Tuning a minibinder against a Chloroflexota ferredoxin family protein

The target is a ferredoxin family protein from Chloroflexota: MSARDDVLPGLEEKYQLYLGIPRHLIPWHPTIDPEKCVGCKECIKFCHDTVYAYDKDKRKVYVANPWHCQVYCQSCTHACNKDAITFPDRREVKARIRELRAQYPPA

The starting minibinder is: GSELEELIKEFKSKDAKEILKEIVEAMKKVIHSEESMEAIFELFDKKLAEFVKKLGRKELKKDPKLFSKFHDAMHKYFQKRILSQ

A model of the two together, with the target as the first chain:
């Protein structure tokens, strides 16, 4: 099975794969608690990969591009003054990647 | 001088420079070990948490572009290890 045939359509090429596995199959991305977010945009300023965008109507940040998030990265939590950003457990995601590796072995 | 060393020089705070240098040195040791990418990112996050505990989140935000450049340079450094695995 070719990993390239299984990537998410419309995702920019540099974000399509993580170590040969289709990126969108890996459950690593931030979640924003809308009750805590105050729309300060610090996370947007912090993240080079444009994971976040600003909703002008709600005056809050949302995760626009979850698959742009670097697998295992959660550095942006340190930029959020309201602790509104959470990430999955790295160990659980590592276990999932191990399972996926059977379908998508290293090249 | 590496890109990381040059970026650290641009920080104005002596305490920030010192801690960032310690972070770079700690990550260099892990990059050359048998540690997985999960472990590398876990350690980096712990080092950033230590930075914030000592200097405050405000220190990250004094020059957001500079810190973001440092962060991106660290990720590029980790990516070179990925390509060698």
């Amino acid at each position: 099975m070719s990993a390239r045939d299984d990537v998410l359509p419309g995702l920019e090429e540099k974000y399509q794969l993580y170590l040969g596995i289709p990126r969108h199959l890996i459950p690593w991305h931030p979640t924003i608690d809308p009750e805590k977010c105050v729309g300060c945009k610090e996370c947007i300023k912090f993240c080079h990969d444009t994971v976040y965008a600003y909703d002008k109507d709600k005056r809050k940040v949302y995760v626009a591009n979850p698959w742009h998030c670097q697998v295992y990265c959660q550095s942006c939590t340190h930029a959020c003054n309201k602790d509104a950003i959470t990430f999955p457990d790295r160990r659980e995601v590592k276990a999932r990647i191990r399972e996926l590796r059977a379908q998508y072995p290293p090249a | 001088g590496s890109e990381l060393e040059e970026l650290i020089k641009e920080f104005k705070s002596k305490d920030a420079k010192e801690i960032l240098k310690e972070i770079v040195e700690a990550m260099k040791k892990v990059i050359h070990s048998e540690e997985s990418m999960e472990a590398i990112f876990e350690l980096f996050d712990k080092k950033l948490a230590e930075f914030v505990k000592k200097l405050g989140r405000k220190e990250l935000k004094k020059d957001p572009k500079l810190f973001s450049k440092f962060h991106d340079a660290m990720h590029k450094y980790f990516q070179k290890r990925i390509l060698s695995q």

All structures here, and all verdicts on whether binding rises, falls or holds, are computed rather than measured.

1. Does L48→S/K69→L/H75→E improve affinity over the starting binder, our first reference? Result: No, predicted affinity drops. Leucine 48 lies against target S75 and H78, while the smaller serine keeps only H78. E75 gives up the histidine's contacts with target Q70 and C73. The new L69 reaches target H48, apparently without making up the difference.

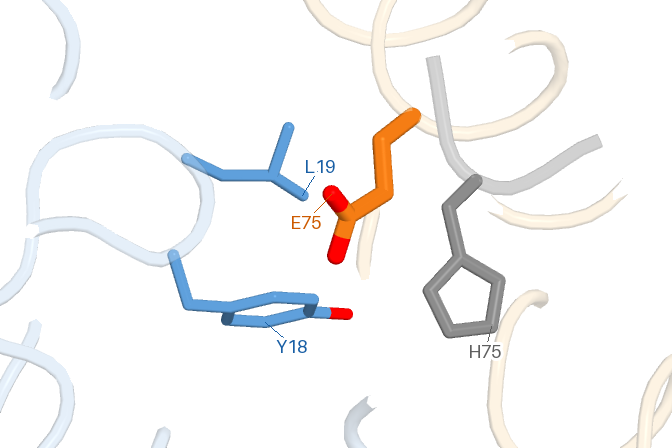
H75→E near target Y18 and L19, with the old binder overlaid on the new pose (old side chain gray, new orange, target blue). These views use one predicted model apiece and draw its polar contacts as dashes; the discussion ignores those that don't recur across predictions.

2. How does E38→Q/D45→E/A49→P change binding? Result: It sharply erodes predicted binding. Neutral Q38 loses the salt bridge to target K94, and E45 hydrogen-bonds to target S75 instead of H78. P49 touches target H78, but proline may distort helix 3. The binder shifts, pulling its M37 and F41 off target Y72.

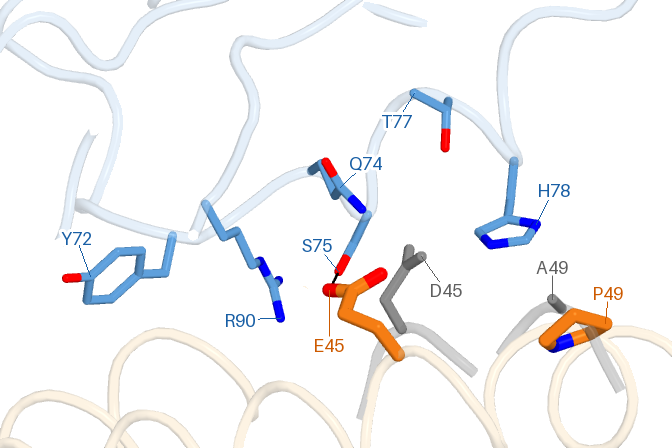
D45→E and A49→P with target Y72, Q74, S75, H78 and R90.

3. Weaker or stronger: the binder with L48→S/L60→F/I82→M? Result: Much weaker, by prediction. In a shifted pose, S48 only grazes the target, F60 trades target H78 for H48, and M82 trades target L19 for Y18 and Y72. L48→S has now appeared in two setbacks, which makes it a suspect, though neither isolates it.

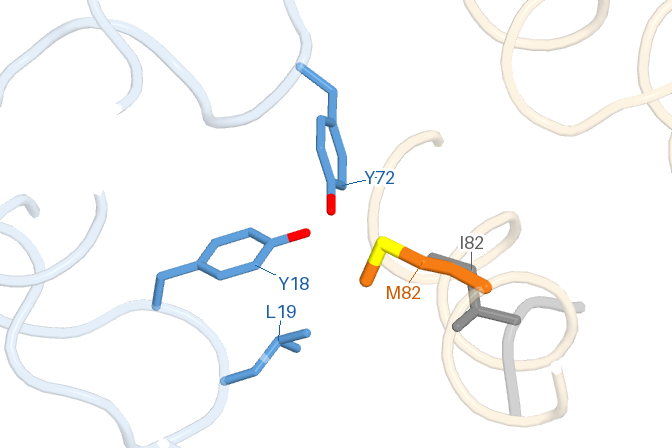
I82→M beside target Y18, L19 and Y72, with the old binder overlaid on the new pose.

4. Does D15→S/H32→D/H75→E damage the interface? Result: No, predicted binding holds. Binder positions 15 and 32 make no lasting contact in either form. E75 again lets go of target Q70 and C73, merely brushing Y18. Those histidine contacts seem dispensable, so H75→E alone probably does not explain step 1.

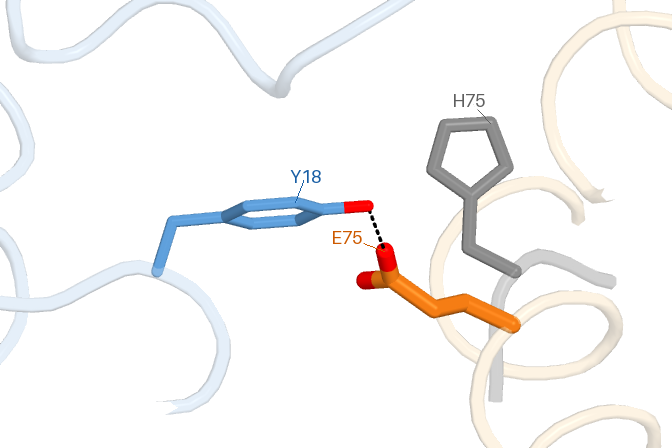
H75→E near target Y18, with the old binder overlaid on the new pose.

5. Is the P64→S variant an improvement? Result: No, a large predicted regression. Neither residue at this loop position keeps hold of the target, so direct contacts offer no explanation. Farther off, binder E38 leaves target Y72 and K94, and binder F41 leaves C73. Proline's rigidity may help position the neighboring helices.

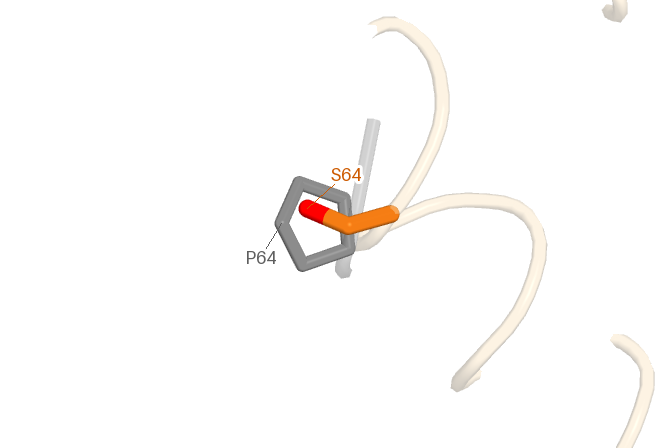
P64→S, with the old binder overlaid on the new pose and no target residue close enough to draw.

6. Is binding gained or reduced with S68→D? Result: Neither; it is essentially unchanged in the model. Serine hydrogen-bonds to target H48 and the backbone of F46, whereas aspartate simply rests against H48. Those bonds appear expendable, or are offset by rearrangements along binder helix 3.

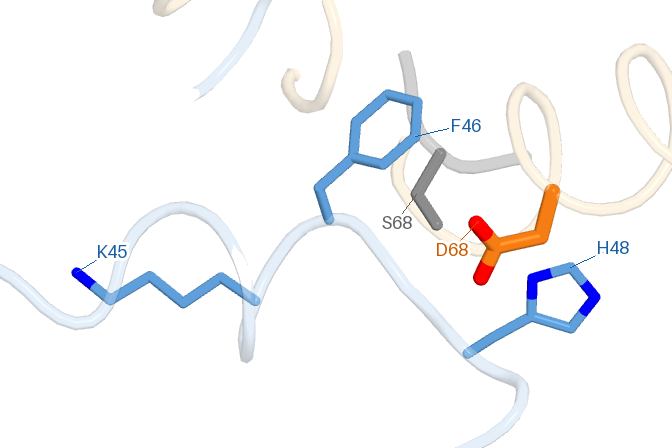
S68→D with target K45, F46 and H48.

7. Does D45→E/F51→L/L60→F improve affinity? Result: No, predicted affinity is steady. The longer E45 replaces a hydrogen bond to target H78 with bonds to S75 and the Q74 and S75 backbone. F60 keeps target H78 and adds F46, although binder F67 loses F46. Position 51 stays out of contact. D45→E and L60→F can evidently be tolerated, which points toward their companions in steps 2 and 3.

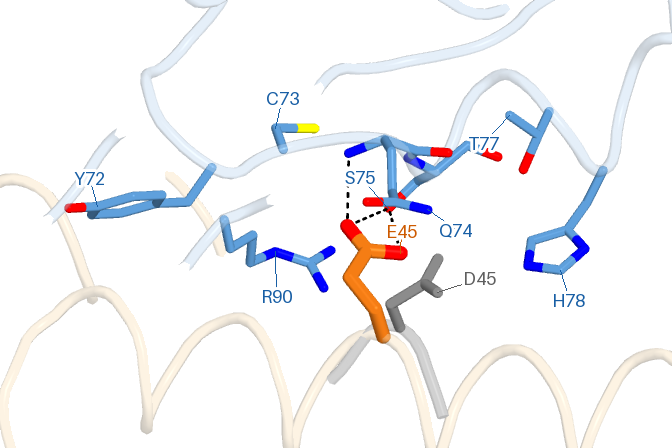
D45→E among target Y72, Q74, S75, H78 and R90.

8. What does E38→T/E42→D/R57→E do to binding? Result: It severely erodes predicted binding. T38 retains target R90 but loses Y72 and the K94 salt bridge. Arginine 57 touches target H78, hydrogen-bonds to the C80 backbone and pairs with D83; glutamate, with the opposite charge, does none of this. A new salt bridge from D42 to target R90 seems poor compensation.

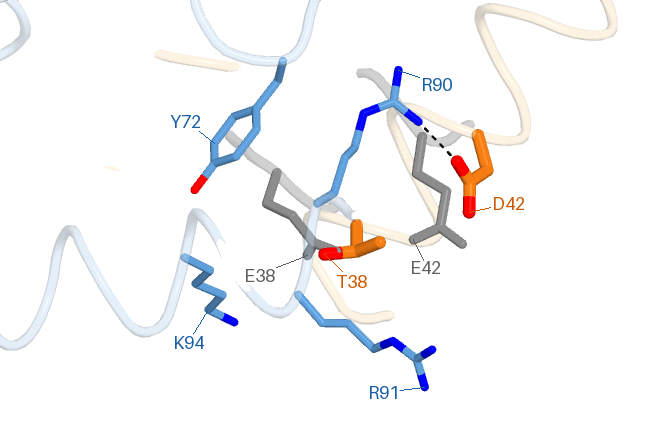
E38→T and E42→D with target Y72, R90, R91 and K94.

9. Weaker or stronger with E38→Q/D45→Y/K61→Q? Result: Predicted to be far weaker. The variant has no reliable placement, so its contacts cannot be read. It removes the charge that pairs with target K94, the aspartate bonded to H78 and the lysine bonded to A79 and N81. The bulky tyrosine might also crowd the interface, but the cause is unresolved.

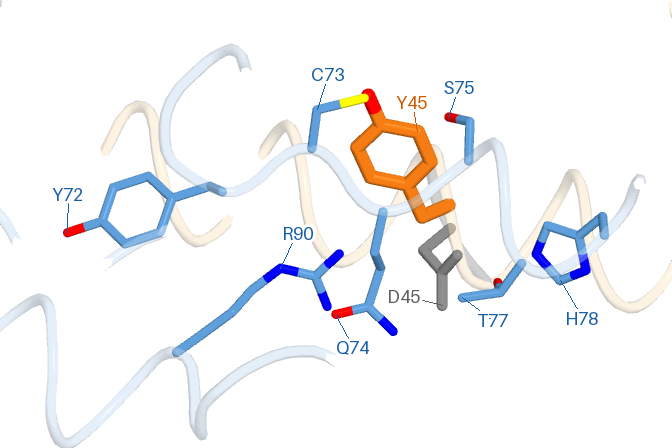
D45→Y near target Q74, S75, H78 and R90, with the variant overlaid on the earlier design's pose.

10. Does D72→G harm the interface? Result: No, it benefits predicted binding, and this variant becomes the reference. Aspartate leans on target H48, which glycine scarcely touches, so added contact does not explain the gain. Perhaps the aspartate was awkwardly close, or its charge was costly to shield from water.

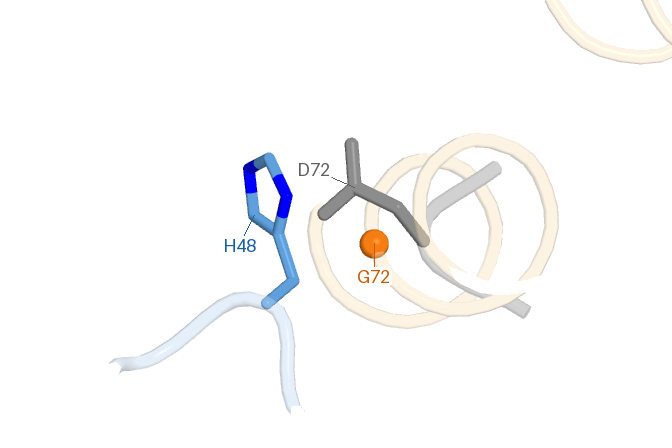
D72→G beside target H48.

11. Does A49→H improve on the new reference? Result: No, a steep predicted regression. Alanine just skims target H78, while histidine presses against it. Proline also increased this contact in step 2, another large loss. The spot may only have room for a small, helix-friendly residue.

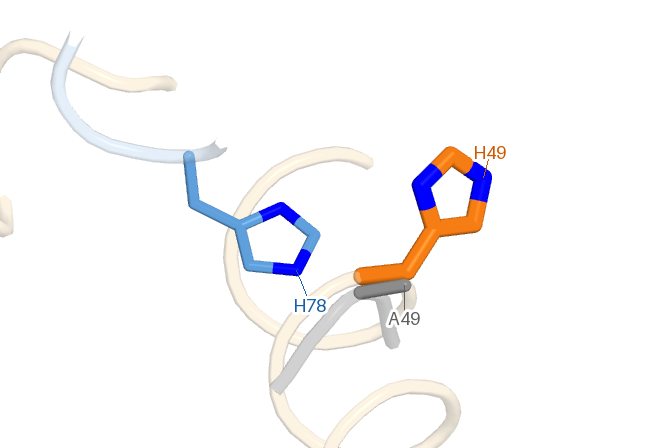
A49→H beside target H78.

12. Is binding gained or reduced with F41→M? Result: Neither; predicted binding is about the same. Methionine keeps phenylalanine's contacts with target Y72 and C73 and gives up Q70. A flexible hydrophobic side chain seems to serve here as well as an aromatic ring.

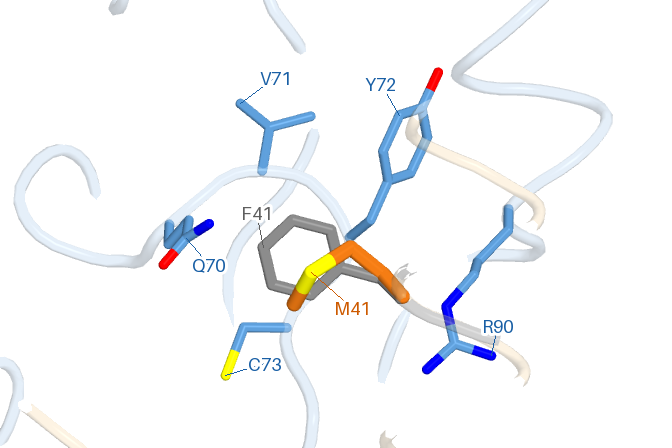
F41→M with target Q70, V71, Y72, C73 and R90.

13. Does R57→T/F67→D/S68→Q raise affinity? Result: No, predicted affinity falls a long way. The short T57 still touches target H78 but loses arginine's backbone hydrogen bonds and its salt bridge to D83. D67 puts a charge where phenylalanine met target F46, and contacts C73 instead. Q68 bonds to target D49 rather than the F46 backbone, and the binder shifts. As in step 8, replacing R57 accompanies a heavy loss, though never as the only substitution.

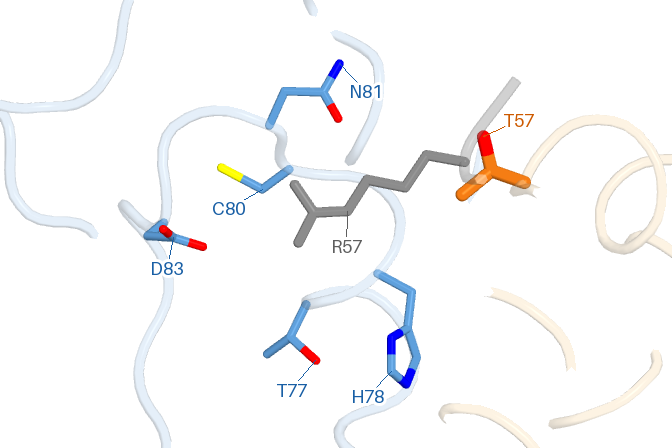
R57→T with target T77, H78, C80, N81 and D83.

14. How does F67→W change binding? Result: It leaves predicted binding about as is. Tryptophan, despite its size, makes less contact with target F46 than phenylalanine does. Close packing between these two positions therefore seems optional.

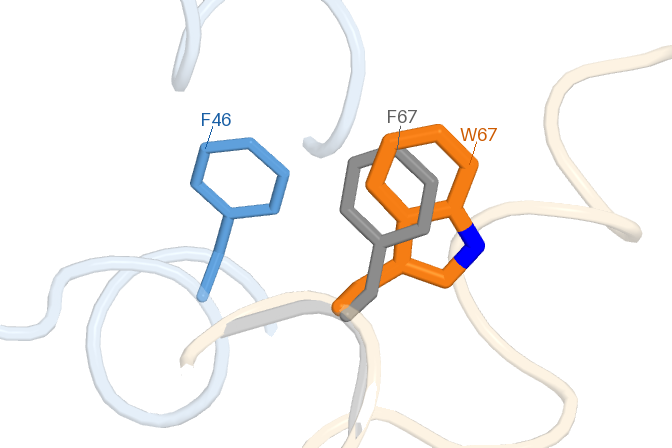
F67→W beside target F46.

15. Weaker or stronger: the binder with E42→H/K61→L/H75→Q? Result: Stronger, by prediction, and it becomes the reference, with D72→G retained. H42 settles against target R90, which glutamate only brushed. L61 gives up lysine's hydrogen bond to target N81 but covers the nonpolar F46 and A79, a natural fit for leucine. Q75 moves from target Q70 and C73 to Y18 and L19. The pose also shifts, letting binder E34 and E35 form salt bridges with target R101 and R98. No single substitution can take the credit.

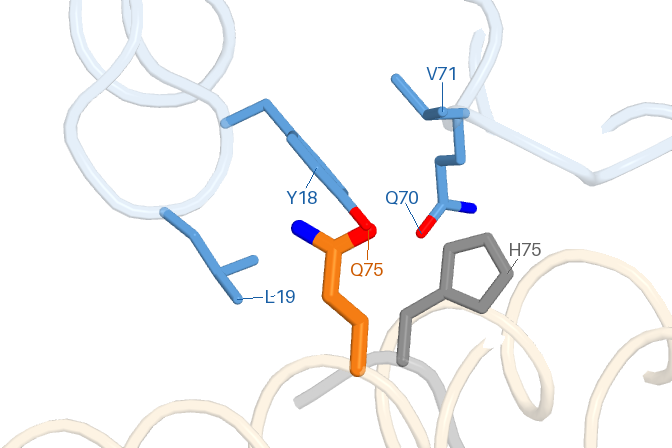
H75→Q with target Y18, L19, Q70 and V71, with the old binder overlaid on the new pose.

16. Does E35→Q/E38→I/L61→A damage the interface? Result: No, predicted binding holds. Q35 loses the salt bridge to target R98, and A61 no longer reaches F46 or A79. I38 cannot pair with the charges of target R90 and K94, yet it still lies against Y72 and K94, while binder E34 gains hydrogen bonds to Y18 and Y72. In this setting, neither the charge at 38 nor the leucine at 61 looks essential.

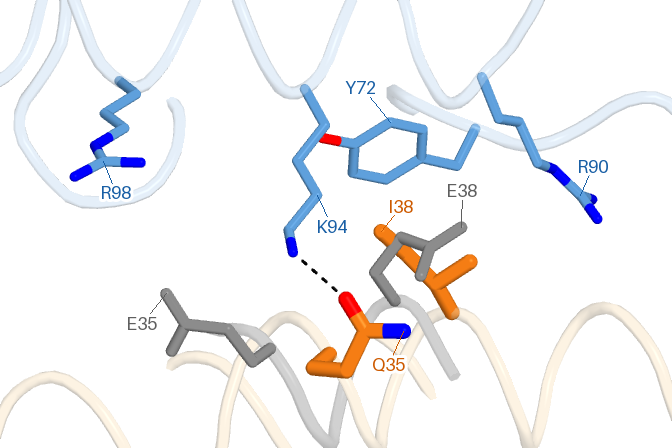
E38→I and E35→Q with target Y72, R90, K94 and R98.

17. Is E38→N/L48→K/F67→L an improvement? Result: No, a major predicted regression. Unlike isoleucine, the short, polar N38 hardly meets target Y72 and K94, and it forms no salt bridges. K48 swaps leucine's packing on target S75 and H78 for a hydrogen bond to S75, and binder D45 loses its bond to H78. L67 keeps target F46, making positions 38 and 48 the likelier causes.

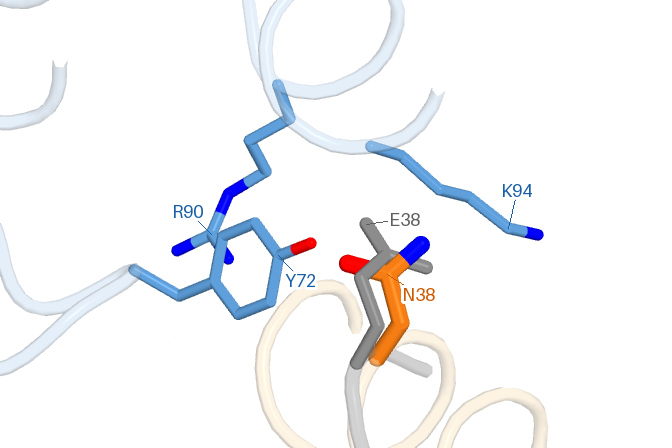
E38→N with target Y72, R90 and K94.

The best design is the one from step 15. It carries E42→H/K61→L/D72→G/H75→Q, has a confidently modelled interface and is predicted to bind far better than the start: GSELEELIKEFKSKDAKEILKEIVEAMKKVIHSEESMEAIFHLFDKKLAEFVKKLGRKELLKDPKLFSKFHGAMQKYFQKRILSQ

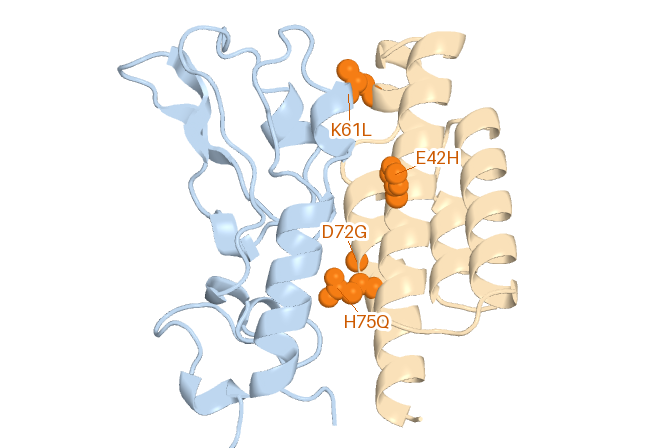
The whole final complex, with the target pale blue, the binder pale orange and side chains that differ from the start as orange spheres.

So what does this target want? The predictions favor a helix 3 that presents acidic residues at binder positions 34, 35 and 38 to target R101, R98, K94 and R90, with phenylalanine or methionine at 41 against target Y72. Isoleucine can stand in at 38, whereas every variant with glutamine, threonine or asparagine there fares badly, always alongside other substitutions.

Around target Q74, S75 and H78, they favor aspartate or glutamate at binder position 45, leucine at 48, a small alanine at 49 and a long, hydrogen-bonding arginine at 57. Target F46 is covered by hydrophobic residues at binder positions 60, 61 and 67, with some freedom in size. Glycine at 72 is the only gain traced to a single substitution, while H42 against target R90 and Q75 against target Y18 and L19 are supported only as a set with L61.

The clearest things to avoid are histidine at binder position 49 and serine in place of P64, each a large predicted loss on its own. Polar replacements for L48, any replacement of R57, proline at 49, tyrosine at 45 and aspartate at 67 also look risky, though that evidence comes from combinations.